The target was a C-type lectin domain-containing protein from Myida.

Target sequence: MSRHSVLTFLVSLGLASCAGARCPDGFLTHGEKCYHFSHDTETYSGARAICSEDLGNGYLVEIDSMEENNFLAGEAKRLNQYYRIGLNDLAEEGQWVWSHSLRHAEFTKWTPGEPDNWTNDENCAQLRPDGDWNDIPCSQLKNYICETDASQEPRPVG

Starting minibinder sequence: MDEPLERLLRIIEALIERLQRLKIWADRRGLKPLAKFVDFIKDPLNGLEYQVFVEIAFRHQHRSERQRRRVYREYKARQQ

The predicted pose of the binder on its target:
Amino acid sequence: MSRHSVLTFLVSLGLASCAGARCPDGFLTHGEKCYHFSHDTETYSGARAICSEDLGNGYLVEIDSMEENNFLAGEAKRLNQYYRIGLNDLAEEGQWVWSHSLRHAEFTKWTPGEPDNWTNDENCAQLRPDGDWNDIPCSQLKNYICETDASQEPRPVG
Amino acid sequence: MDEPLERLLRIIEALIERLQRLKIWADRRGLKPLAKFVDFIKDPLNGLEYQVFVEIAFRHQHRSERQRRRVYREYKARQQ
Repeated sequence: MSRHSVLTFLVSLGLASCAGARCPDGFLTHGEKCYHFSHDTETYSGARAICSEDLGNGYLVEIDSMEENNFLAGEAKRLNQYYRIGLNDLAEEGQWVWSHSLRHAEFTKWTPGEPDNWTNDENCAQLRPDGDWNDIPCSQLKNYICETDASQEPRPVG
Repeated sequence: MDEPLERLLRIIEALIERLQRLKIWADRRGLKPLAKFVDFIKDPLNGLEYQVFVEIAFRHQHRSERQRRRVYREYKARQQ
């Protein structure tokens, strides 16, 4: 970054130099989002409550792109772990929506043949270490991923 | 601290870890019935792990479920 002239110009336009994403302790930063990969297991409702009440005022992760999925899957593979995500069809079978935004899922990464509702009560979803998704019972105890938006406050240039 | 309960907790955790490895192995081979069976076994063990931990950590103390969950999460995080 060039010295005084560039900084003065950016301040005149109301821009700080470079905004850094800020995440709560224990969260991983990726893009404009923060992610917490749990070390414990919970049901769907338990995980939602923990994300919102105790972990960054967040929510179960919502995966909207292949790029986002690849980041999360890389961590799941590194940890050899399955993670509950915010996707569910609790309101209407076969209509998969995200738990926080309530949007229908447009991007999906189902394993071929999924969702199959194997036990007739698989209304929730998990991210597998291989990066694909499959449906699971909402009552099943699984590790989970919480998401929250990163702080967008500019950082002072030292 | 009750040594028998602490030993039980370690046994439960070891079983869960071995079942996790089996689940990953089964998924890699496309053995879906086996992977689902493993989950069927792991689920009650995860619940039991929490219950045994709570008994060790809070023996006869009144704590809210939120507080118990918070302490349990911290315990699990320290195992990493």

All structures and changes in binding described here were predicted computationally, and none was confirmed by measurement.

## Design 1: R69V

Binder R69, in helix 3, formed a salt bridge with target E42. After R69V, the predicted interface was much less stable, and the starting sequence remained the working design. No reliable binding pose emerged. Valine is short and uncharged, so loss of the ion pair was a likely cause.

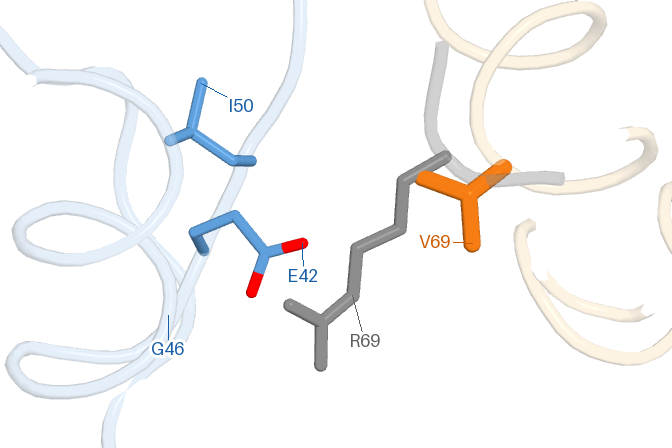
R69V near target E42, G46 and I50, with the old side chain in gray, the new one in orange and target residues in blue. Here and below, any dashes link polar atoms that lie close in one sampled model; the text goes by what most predictions agree on, which may be fewer bonds.

## Design 2: I24N

Binder I24, in helix 1, lay against target loop residues N80 and Y82. Due to I24N, the modelled interaction was severely undermined, and the mutation was dropped. The binder could not be placed with confidence. A small polar amide probably could not reproduce the fit of isoleucine against this loop.

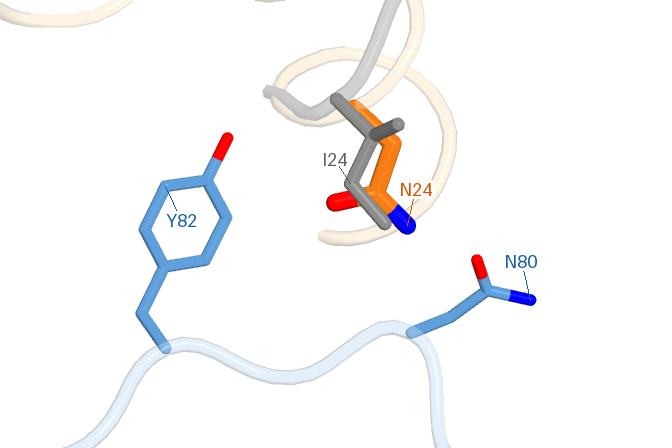
I24N beside target N80 and Y82, with the variant superimposed on the earlier pose.

## Design 3: A77V

Binder A77, near the end of helix 3, touched target H39. With A77V, predicted affinity was neither appreciably raised nor lowered, and alanine was retained. Valine made the same contact, suggesting room for a slightly larger side chain but little to gain from it.

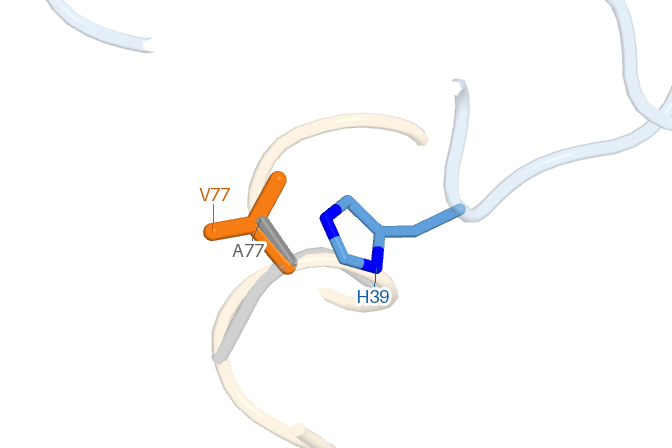
A77V beside target H39.

## Design 4: R73M

Binder R73, in helix 3, rested against target D40, I50 and D54 and formed a salt bridge with D54. The computed effect of R73M on binding was unfavorable, so arginine stayed. Methionine touched target I50 and L55 but neither aspartate. The added hydrophobic contact apparently did not compensate for losing a positive charge beside acidic residues.

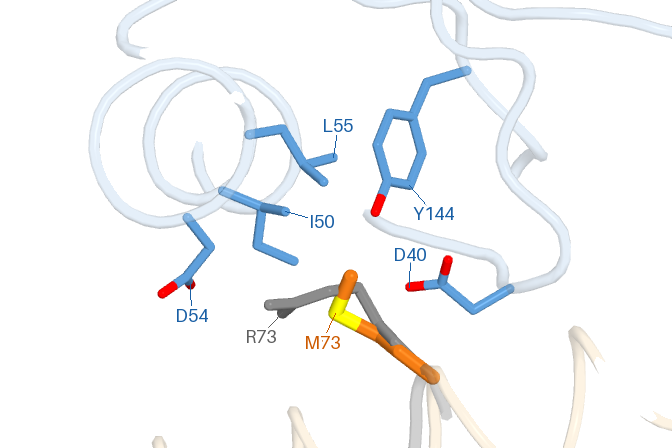
R73M among target D40, I50, D54, L55 and Y144.

## Design 5: D27A

Binder D27, in helix 1, hydrogen-bonded to target Y82 and lay against both Y82 and R128. The modelled interface after D27A was far less stable, and the mutation was rejected. No dependable pose was obtained. Alanine probably cost both the hydrogen bond and a useful negative charge near target R128.

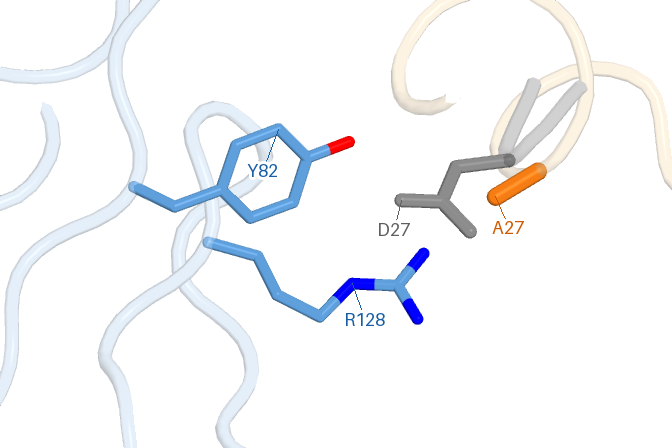
D27A near target Y82 and R128, with the variant superimposed on the earlier pose.

## Design 6: D27M

D27M placed a long hydrophobic side chain where the same binder aspartate met target Y82 and R128. The predicted interaction was greatly undermined, and D27 was kept. The binding pose was again uncertain. Since small and large nonpolar replacements fared alike, the site seemed to need the carboxylate rather than bulk.

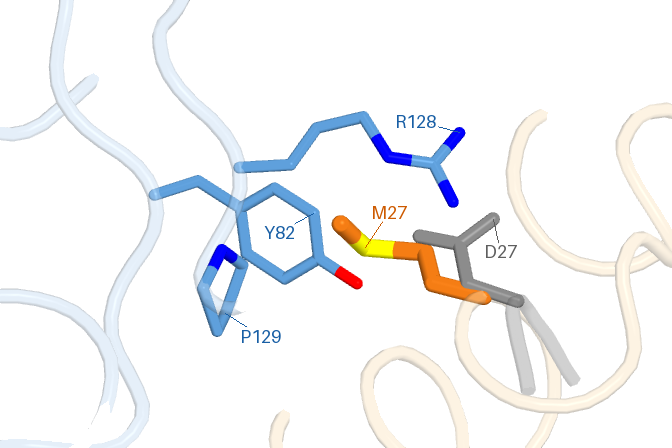
D27M near target Y82, R128 and P129, with the variant superimposed on the earlier pose.

## Design 7: R66Y

Binder R66, in helix 3, hydrogen-bonded to the backbone of target E53 and lay against D54, forming a salt bridge with it. R66Y lowered predicted affinity relative to the working design and was not adopted. Tyrosine touched and hydrogen-bonded to target D54 but lost the bond to E53. A neutral group was probably a poorer partner for this acidic helix than a cation.

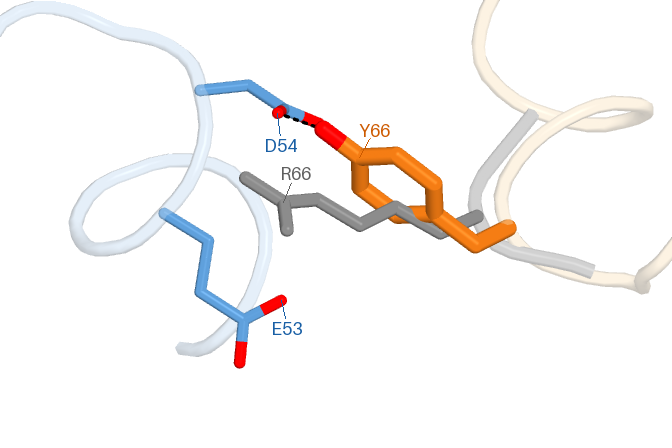
R66Y beside target E53 and D54.

## Design 8: D2N

Binder D2, at the start of helix 1, had no persistent contact with the target. D2N was predicted to be favorable for binding and entered the working design. Asparagine made no lasting contact either, so the interface offered no explanation for the gain.

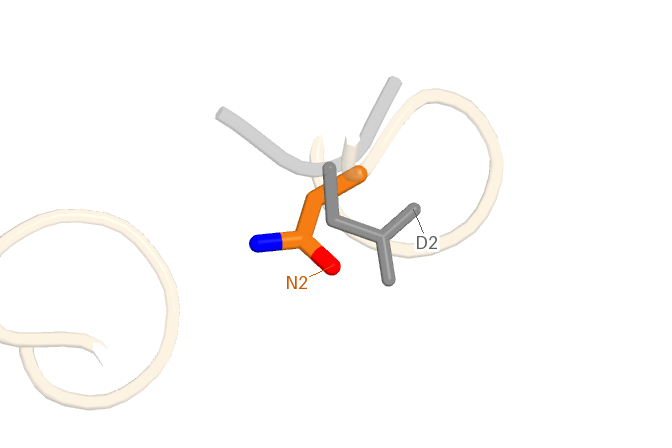
D2N, with no target residue near enough to be shown.

## Design 9: Q20N

Binder Q20, in helix 1, hydrogen-bonded to target Q81 and the backbone of N80, and touched Y82. The predicted interface after Q20N was more stable, and the mutation was carried forward with D2N. Asparagine kept only the bond to the N80 backbone. Binder I24 gained contact with target P129, while binder D43 stopped packing against target L141. The shorter amide may have let helix 1 settle more comfortably, although the contacts did not clearly account for the improvement.

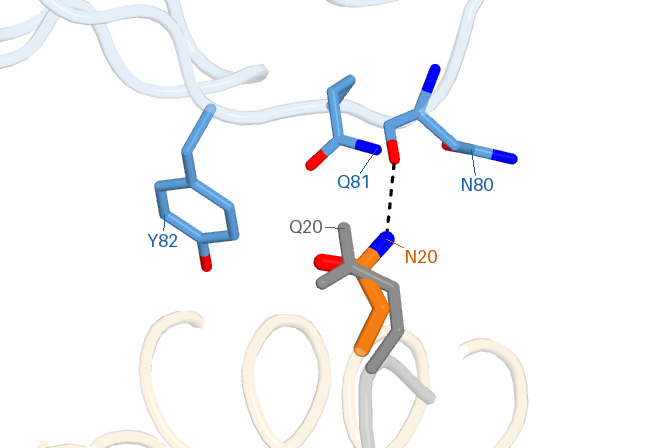
Q20N beside target N80, Q81 and Y82.

## Design 10: D39A

Binder D39, in helix 2, touched target Q140 and formed a salt bridge with K142. Due to D39A, the computed interaction was strongly undermined, and the working design was unchanged. The complex had no well-defined pose. Removing the charge partner of target K142 was the likeliest reason.

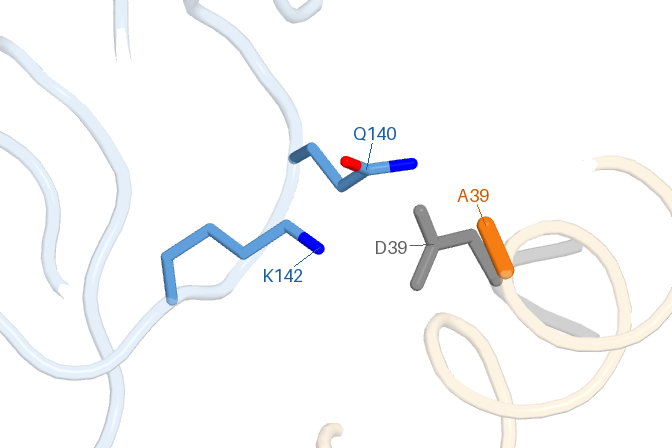
D39A near target Q140 and K142, with the variant superimposed on the earlier pose.

## Design 11: I24L

Binder I24 now sat against target N80, Y82 and P129. With its isomer substituted in I24L, predicted affinity was sharply lowered, so isoleucine was retained. Leucine touched N80 and Y82 but not P129, and binder N20 lost its bond to the target N80 backbone. Binder D27 gained a salt bridge with target R128, evidently without making up the difference. Together with I24N, this suggested a need for isoleucine's particular shape, branched next to the backbone, beyond hydrophobicity alone.

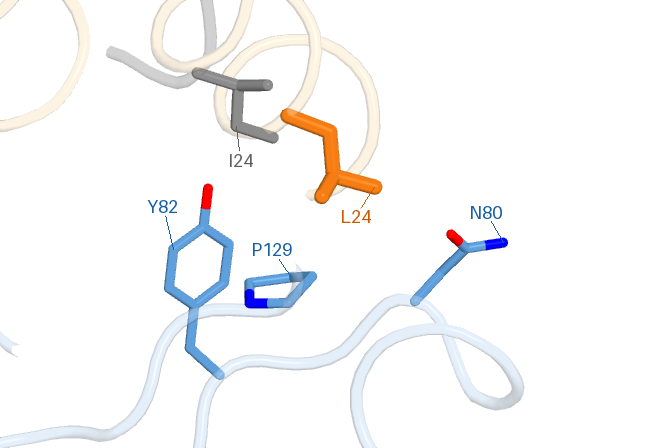
I24L beside target N80, Y82 and P129.

## Design 12: R69Y

Binder R69 lay against target E42 and maintained its salt bridge there. The computed effect of R69Y on binding was highly unfavorable, and the mutation was discarded. No trustworthy pose was found. Tyrosine offered more reach than valine and a hydroxyl group, yet did similarly poorly, pointing to positive charge as the missing feature.

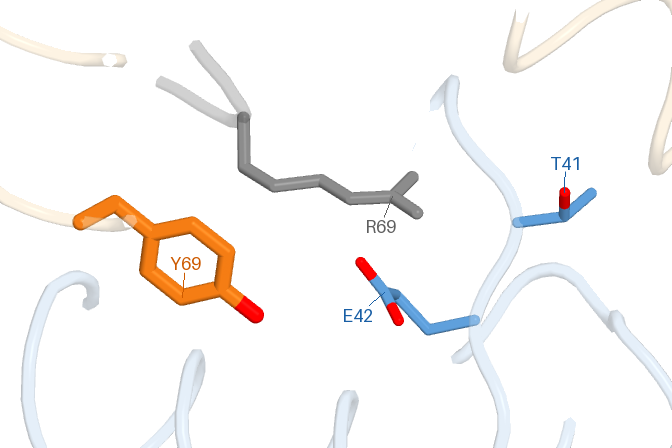
R69Y near target T41 and E42, with the variant superimposed on the earlier pose.

## Design 13: D39P

D39P put proline in place of the binder aspartate that touched target Q140 and paired with K142. The predicted interface was much less stable, and D39 stayed. The binder's placement was unresolved. Proline may have distorted helix 2, but the similar result with helix-friendly alanine suggested that losing the carboxylate was enough.

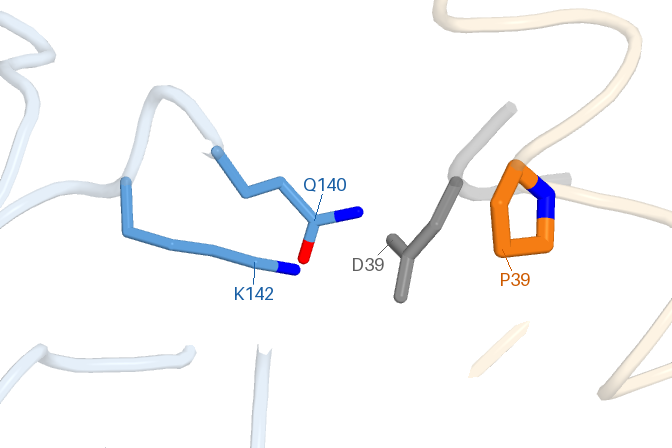
D39P near target Q140 and K142, with the variant superimposed on the earlier pose.

## Design 14: N46R

Binder N46, in helix 2, nestled against target T41 and L141. N46R severely undermined the modelled interaction and was not kept. No convincing pose resulted. Arginine may have been too large for the space or repelled by nearby target K142, and this mutation alone could not distinguish the two.

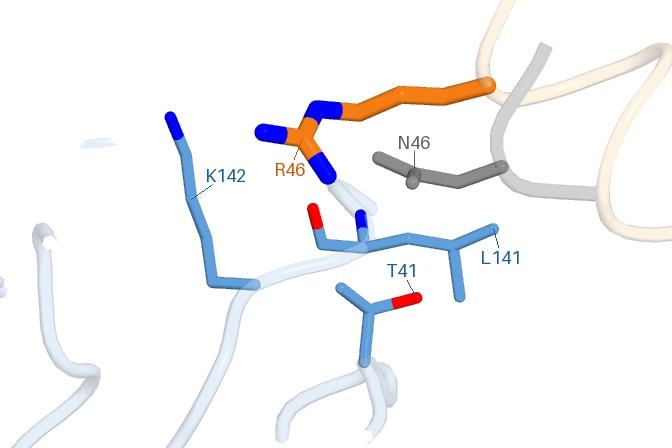
N46R near target T41, L141 and K142, with the variant superimposed on the earlier pose.

## Design 15: R73V

Binder R73 still spanned target D40, I50 and D54, with a salt bridge to D54. R73V lowered predicted affinity, leaving the working design as it was. Valine reached only D40. Binder R69 gained contact with target I50, and binder A77 lost contact with target H39. As with methionine, the missing ion pair probably contributed to the decline.

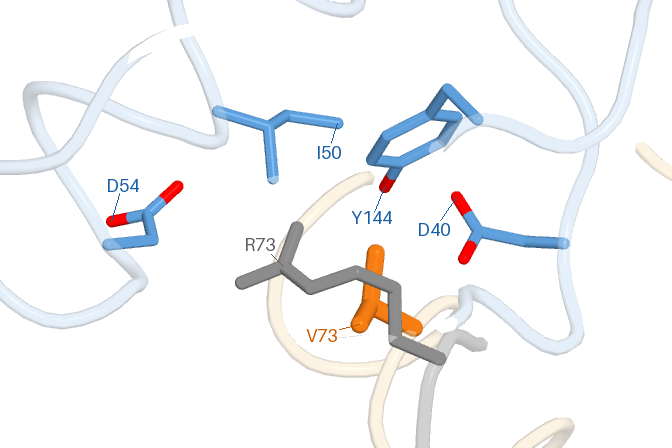
R73V among target D40, I50, D54 and Y144.

## Design 16: K23E

Binder K23, in helix 1, touched target Y82 and lay close to the similarly charged target K142. The predicted effect of K23E on binding was favorable, and it joined D2N and Q20N in the working design. E23 kept the contact with Y82 and hydrogen-bonded to it through the binder backbone. Binder D27 gained a salt bridge with target R128, and binder D39 exchanged packing against target Q140 for a hydrogen bond. Relief of repulsion plausibly helped, since E23 showed no direct salt bridge with K142 in this design.

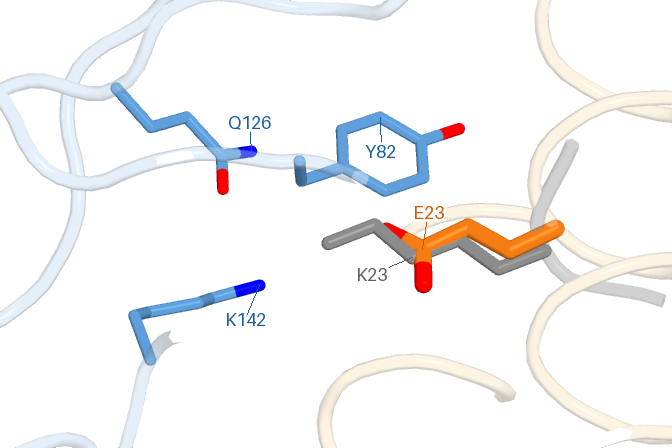
K23E near target Y82, Q126 and K142.

## Design 17: D43F

Binder D43, in helix 2, touched target Q140 and hydrogen-bonded to the backbone of L141. The modelled interface after D43F was less stable, and aspartate was retained. Phenylalanine lay against both residues but lost the hydrogen bond. Binder E23 gained a salt bridge with target K142, the backbone of binder D39 bonded to target Q140, and binder N46 lost contact with target T41. The new contacts apparently did not offset replacing a compact hydrogen-bond acceptor with a bulky ring.

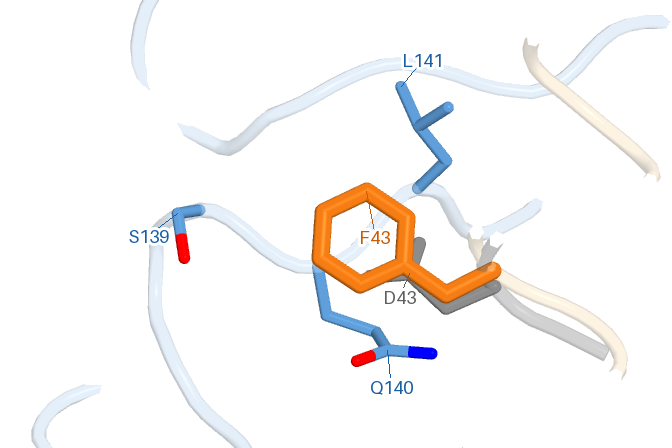
D43F beside target S139, Q140 and L141.

## Design 18: R28E

Binder R28, in helix 1, made no sustained contact with the target. R28E left the predicted interaction essentially undisturbed and was not adopted. Glutamate likewise had no stable partner, which probably explained the tolerance of charge reversal. Binder D27 lost its salt bridge with target R128 at little apparent cost.

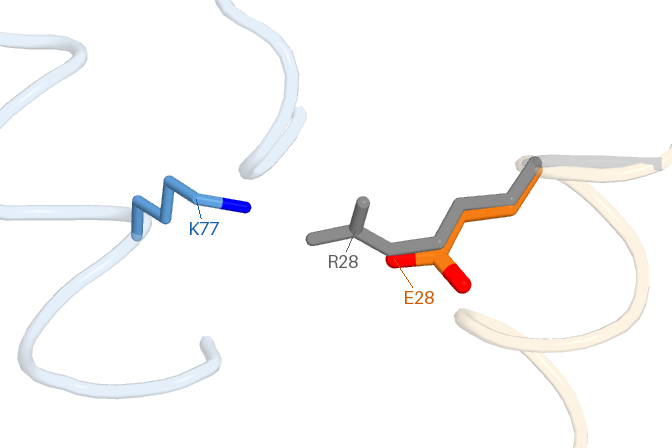
R28E near target K77.

## Final design

The best design overall carried D2N, Q20N and K23E. It was predicted to bind far better than the starting design, with a confidently modelled interface.

Final minibinder sequence: MNEPLERLLRIIEALIERLNRLEIWADRRGLKPLAKFVDFIKDPLNGLEYQVFVEIAFRHQHRSERQRRRVYREYKARQQ

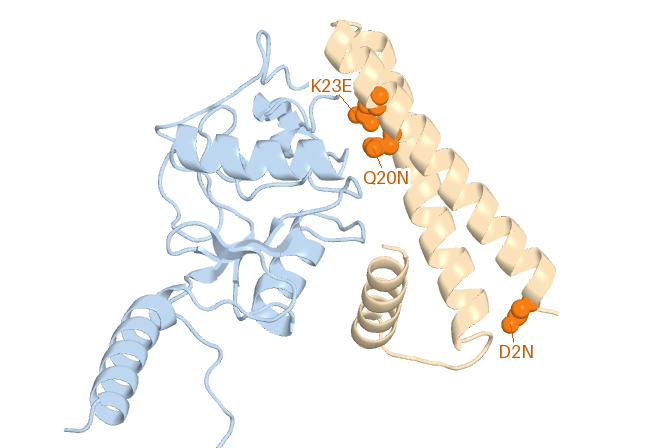
The final complex, with the target in pale blue, the binder in pale orange and side chains differing from the start as orange spheres.

On binder helix 1, the predictions favored a close fit to the target loop containing N80 and Y82. They preferred the shorter asparagine to glutamine at position 20, glutamate to lysine at 23, isoleucine to leucine or asparagine at 24, and aspartate to nonpolar residues at 27, beside target Y82 and R128. Binder position 28 tolerated either charge, and the benefit of N2 remained unexplained.

On helix 2, they favored compact polar residues: binder D39 paired with target K142, D43 bonded to the backbone of target L141, and N46 against target T41 and L141. Binder K32 and K36 also lay against target W118, with K32 pairing with target E114 and D116, and K36 with E122, but neither was mutated.

On helix 3, they favored arginine at binder positions 66, 69 and 73, facing target E42, E53 and D54, with position 69 the most sensitive. Either alanine or valine suited binder position 77, against target H39.

Overall, the predictions favored complementary charges and closely fitting side chains. They argued against trading salt bridges or hydrogen bonds for hydrophobic contact, reshaping binder I24, or bringing positive charge near target K142.